# Design review: a helical minibinder against Archease

This site on Archease posed a problem of mixed chemistry. One helix presented acidic and hydrophobic side chains close together, with more charged groups on the neighboring strands and loops. A binder had to cover the nonpolar surface without stripping water from charges it could not pair.

Target sequence: MNCVIPARKTAFGSKKILPQNSPNKRFPRTSPQAGLNTPGRTIEGYRFLEHTSDAHIEAWGPTLEGAFAHAAEGFYETMLNVRSVEPKNMDRLRVEGHDEKELLYDWLEALLLKFDIDRMVYSVFDITRISKESQPMKLEAKVRGEKYDRQKHGAKAEIKGVTYHEMQIERQRDSVTVRFILDL

Starting binder, 70 residues with two helices: MSKAEEIAKTIRIIAQLSEKLERLGQEYYELLRNGSSPADLARIPKVEEQMKHIADSILHYVAKLKRQLE

Every structure and binding outcome here was computed, and nothing was measured.

## Around the target's acidic helix

Trial 1, R23G, removed an arginine on the binder's first helix that had no lasting contact with the target. The variant scored about level with the starting design, which remained the baseline. Glycine made no contact either, suggesting that this side chain contributed little.

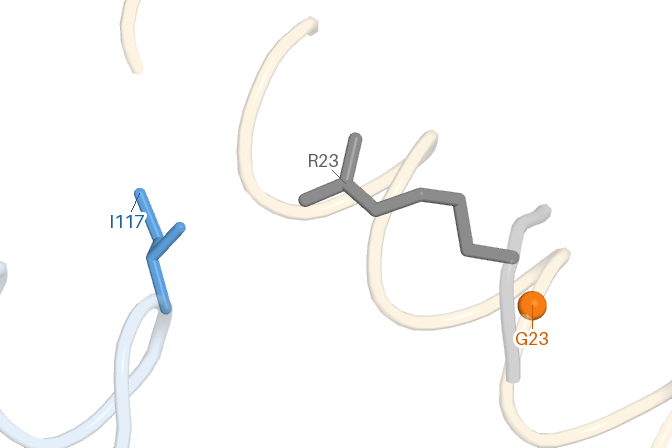
R23G near target Ile117, with the old side chain in gray, the new residue in orange and the target in blue. Each close-up shows one of several predicted models, with close polar atoms joined by dashes; some don't hold up in repeat predictions, and the text doesn't count them.

Trial 2, Y61L, replaced a second-helix tyrosine that lay against target Glu109 and hydrogen-bonded to it. The substitution was predicted to diminish binding greatly, and the binder could not be placed reliably. Leucine's side chain cannot donate a hydrogen bond, which probably made it a poor neighbor for the carboxylate.

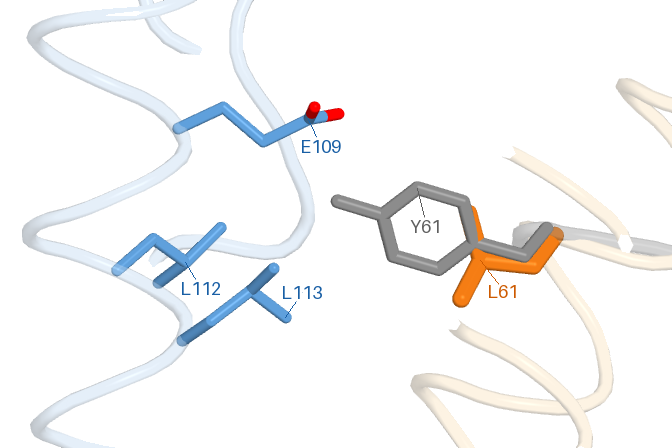
Y61L overlaid on the earlier pose, with target Glu109, Leu112 and Leu113.

Trial 3, Q50H, changed a second-helix glutamine that rested against target Arg119. It was predicted to boost binding and was carried into the baseline. His50 kept that packing and added hydrogen bonds to the backbone of target Asp116 and Ile117, perhaps because its ring held the polar atoms in a suitable orientation. Elsewhere, binder Met1 lost its backbone hydrogen bond to target His98, and binder Gln16 eased off Ile117. Binder Glu49 also no longer sat near the like charge of target Glu158, which may have contributed.

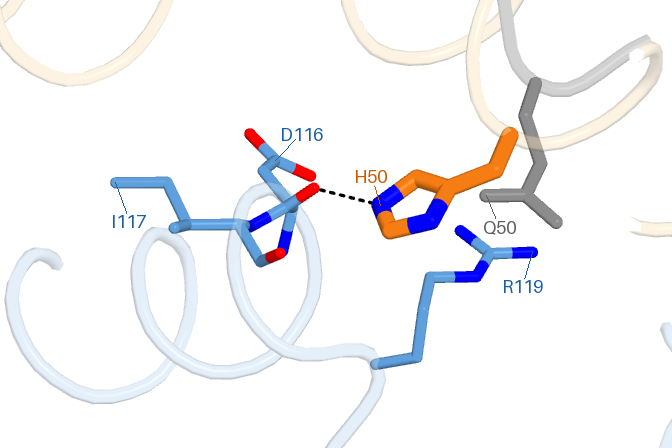
Q50H with target Asp116, Ile117 and Arg119.

Trial 4, K9E, reversed the charge of a first-helix lysine that formed salt bridges with target Asp106 and Glu109. It scored far below the baseline. No dependable complex emerged, most likely because attraction to those acids had become repulsion.

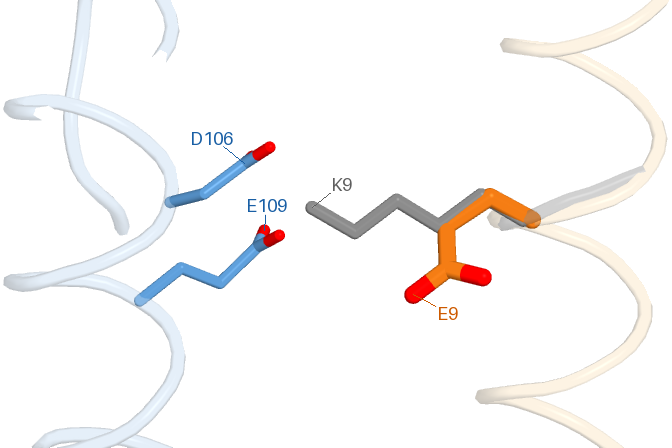
K9E overlaid on the earlier pose, with target Asp106 and Glu109.

Trial 5, H50Y, exchanged the histidine that touched target Arg119 and bonded to the backbone of Asp116 and Ile117. This was computed to be strongly unfavorable, leaving the binding mode uncertain. Tyrosine was probably too long to reproduce those bonds, in a space that had accepted the smaller glutamine and histidine.

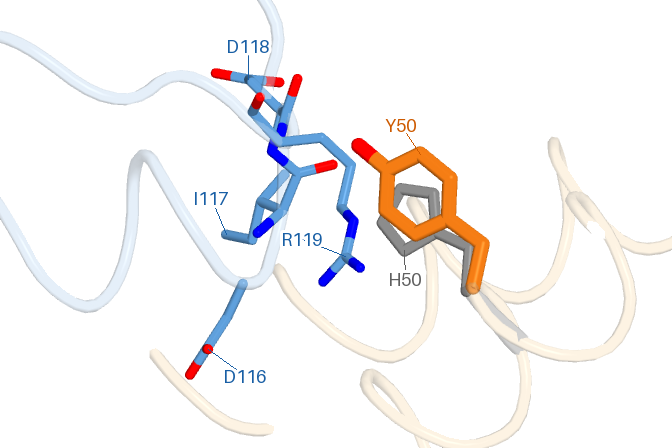
H50Y overlaid on the earlier pose, with target Asp116 through Arg119.

## The strands and the hydrophobic patch

Trial 6, H60Y, altered a second-helix histidine that lay over target Lys160 and Gly161 and hydrogen-bonded to the Lys160 backbone. The variant scored above the baseline and replaced it, carrying Q50H+H60Y forward. Tyr60 preserved the packing and traded the backbone bond for one to target Asp183, plausibly through its longer reach. The gain came despite the loss of a salt bridge between binder Glu49 and target Arg150.

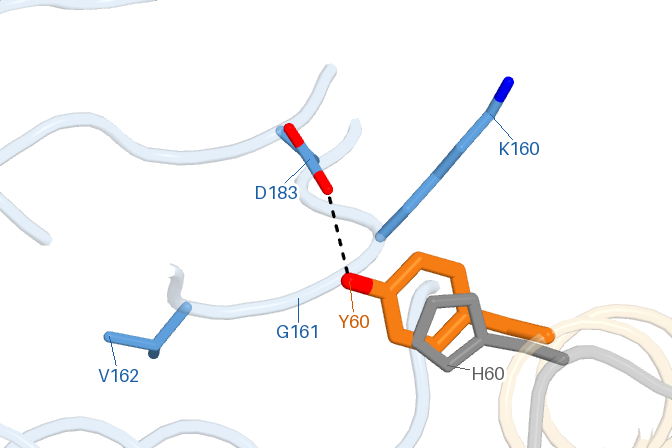
H60Y with target Lys160, Gly161, Val162 and Asp183.

Trial 7, I13R, put arginine in place of a first-helix isoleucine that met target Leu113. It was expected to hurt binding severely, and no trustworthy arrangement was found. A long, charged side chain presumably suited this hydrophobic contact poorly, even with acids nearby.

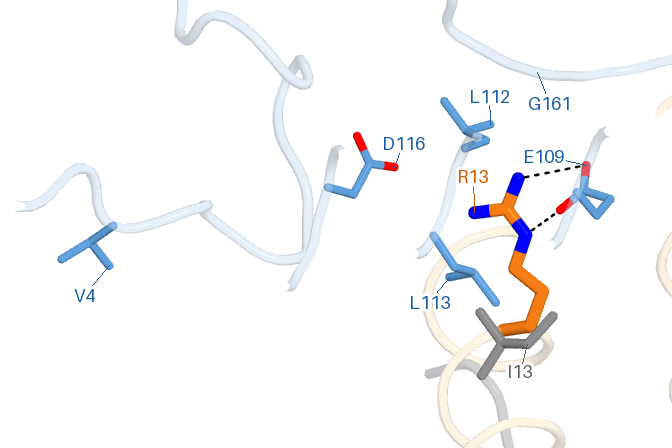
I13R with target residues including Glu109, Leu112, Leu113 and Asp116.

Trial 8, Q16M, replaced a first-helix glutamine that now only grazed target Ile117. It scored far below the baseline, with no well-defined placement. So light a contact did not explain so large a loss.

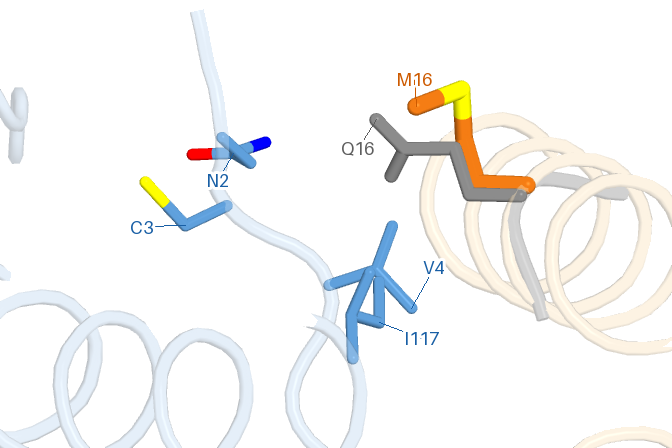
Q16M overlaid on the earlier pose, with target Asn2, Cys3, Val4 and Ile117.

## The periphery

Trial 9, E22A, shortened a first-helix glutamate that had no consistent target partner. Predicted binding was essentially unchanged, and the baseline stood. The binder shifted on the target, but Ala22 also stayed out of contact.

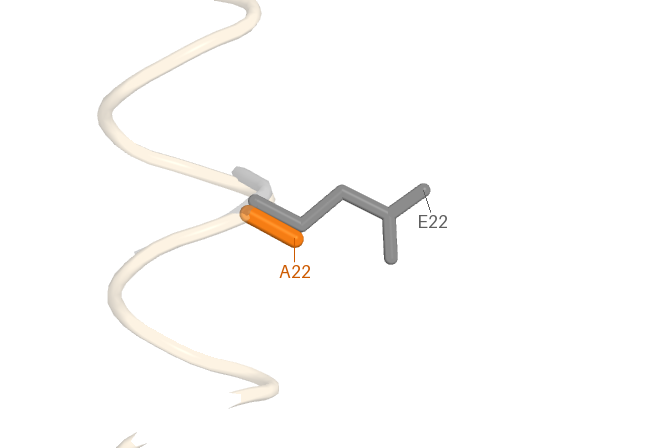
E22A, with no target residue close enough to draw.

Trial 10, S36T, modified a serine in the loop between the binder's helices, also clear of the target. It was computed to be neutral and was not kept. Threonine's extra methyl group apparently found nothing on the target to touch.

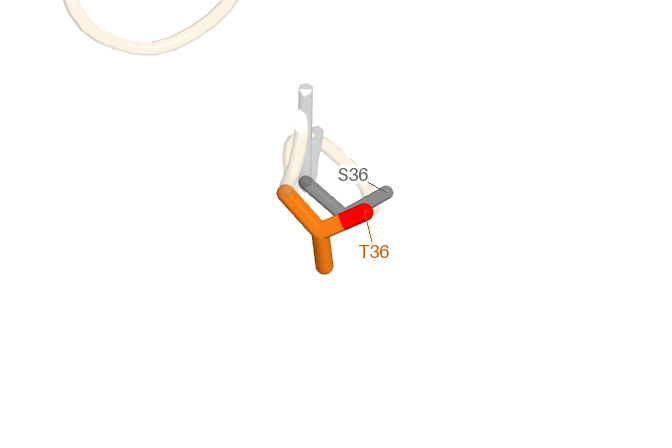
S36T, with no target residue within drawing range.

Trial 11, M1K, changed the binder's first residue, which leaned on target His98 and Glu102. The variant scored on a par with the baseline, so methionine stayed. Lys1 touched only Glu102 and formed no salt bridge, perhaps because a flexible chain end held the charge too loosely.

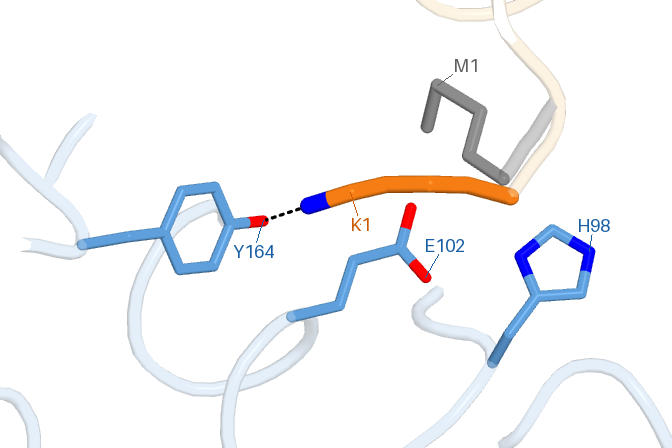
M1K with target His98, Glu102 and Tyr164.

## Polar side chains along the binding face

Trial 12, E49H, substituted a second-helix glutamate that merely brushed target Arg119. It was predicted to diminish binding sharply, and the binder's position became uncertain. Losing a negative charge near arginine may have mattered, although the direct contact was too faint to establish this.

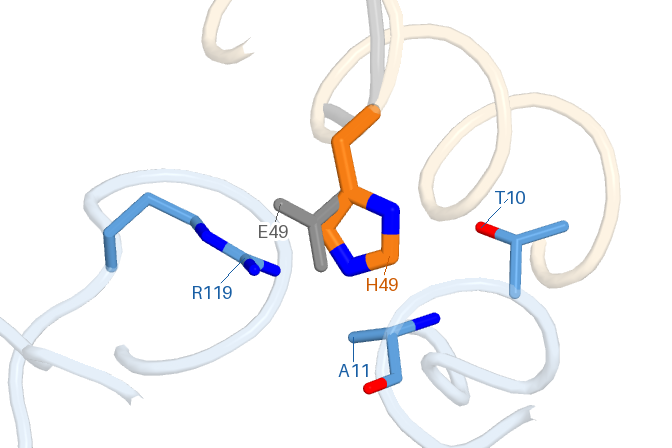
E49H overlaid on the earlier pose, with target Thr10, Ala11 and Arg119.

Trial 13, Y61N, returned to the tyrosine that packed against and hydrogen-bonded to target Glu109. The change was computed to be highly unfavorable and gave no reliable complex. Asparagine can donate hydrogen bonds but is much shorter. Together with Y61L, this suggested that neither polarity nor hydrophobic bulk alone could replace a hydroxyl held out on a ring.

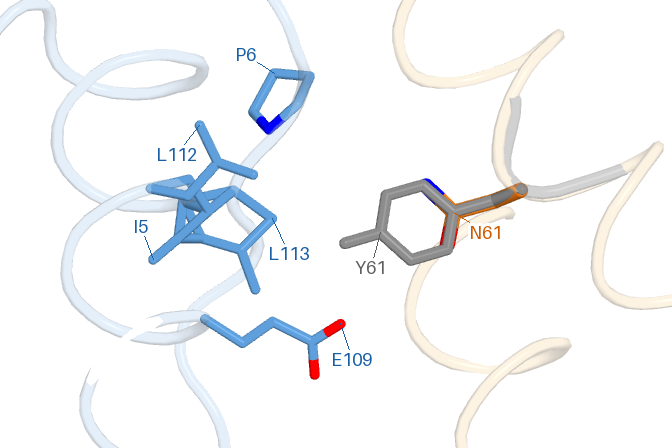
Y61N overlaid on the earlier pose, with target residues including Glu109, Leu112 and Leu113.

Trial 14, Q16E, turned the amide at the edge of target Ile117 into an acid. It was expected to hurt binding badly. In a shifted pose, Glu16 hydrogen-bonded to target His98, while binder His53 lost its bond and packing with target Asp116, and binder Met1 left target Glu102. Since uncharged methionine had also fared poorly, charge alone could not account for both results. The amide may have mattered in a way the contacts did not reveal.

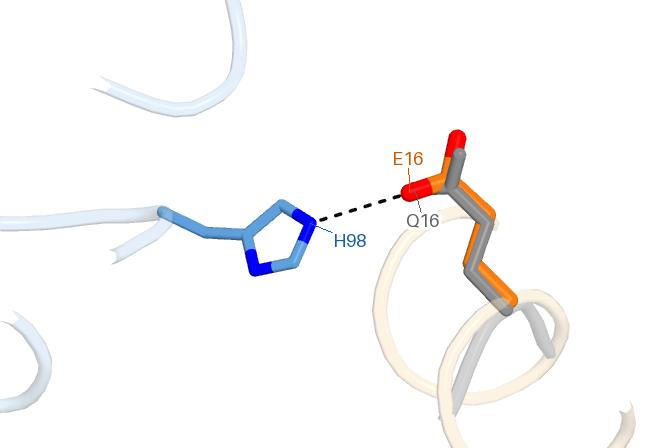
Q16E with target His98, the old binder overlaid on the new pose.

Trial 15, S57E, lengthened a second-helix serine in marginal contact with target Asp116. It scored far below the baseline. The binder adopted a different pose, in which Glu57 hydrogen-bonded to target Tyr105 and lay against Thr163. A larger, negative side chain probably could not be accommodated beside Asp116 in the earlier arrangement.

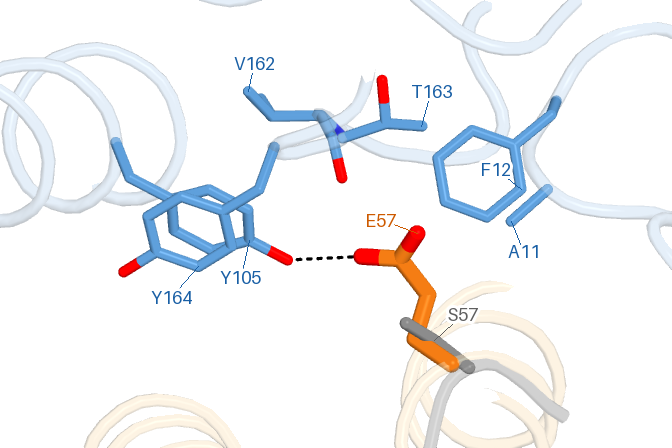
S57E with target residues including Tyr105 and Thr163, the old binder overlaid on the new pose.

Trial 16, E49I, placed a branched hydrocarbon where glutamate had skimmed target Arg119. It was computed to be unfavorable, though less so than E49H. The binder docked differently, with Ile49 only lightly touching target Arg8, Tyr105 and Glu109. Both substitutions here removed a negative charge, so longer-range attraction may have helped orient the binder.

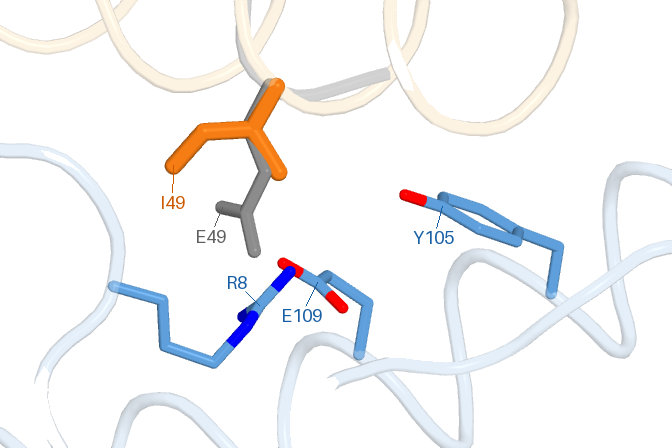
E49I with target Arg8, Tyr105 and Glu109, the old binder overlaid on the new pose.

## The whole interface

The best design overall was Q50H+H60Y, which scored above the starting binder and had a confidently predicted interface.

Final sequence: MSKAEEIAKTIRIIAQLSEKLERLGQEYYELLRNGSSPADLARIPKVEEHMKHIADSILYYVAKLKRQLE

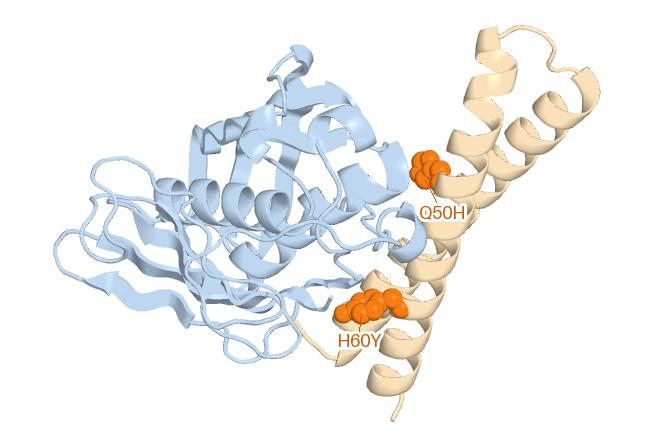
The final complex, with the target in pale blue, the binder in pale orange and the side chains changed by Q50H+H60Y as orange spheres.

Against the target's acidic helix, the predictions favored a positive charge at binder position 9, paired with Asp106 and Glu109, and a tyrosine at position 61 reaching Glu109. They favored a hydrophobic residue at position 13 against target Leu113. The gains came from rings that combined packing with hydrogen bonding: binder His50 at the backbone of target Asp116 and Ile117, and binder Tyr60 across target Lys160 and Gly161 to Asp183. Fit appeared specific to each site, since exchanging histidine for tyrosine was favorable at position 60 and strongly unfavorable at 50.

Other modelled contacts went untested. Binder Leu17 and Lys20 covered target Ile117, binder His53 engaged target Phe115 and Asp116, and binder Lys64 hydrogen-bonded to target Tyr105. Binder Asp56 remained near the like charge of target Glu158.

The predictions also favored keeping binder Gln16, Glu49 and Ser57 despite their faint contacts, and were indifferent to the substitutions tried at positions 1, 22, 23 and 36. They argued against acids at 9, 16 or 57, arginine at 13, methionine at 16, tyrosine at 50, and giving up either the acid at 49 or the tyrosine at 61.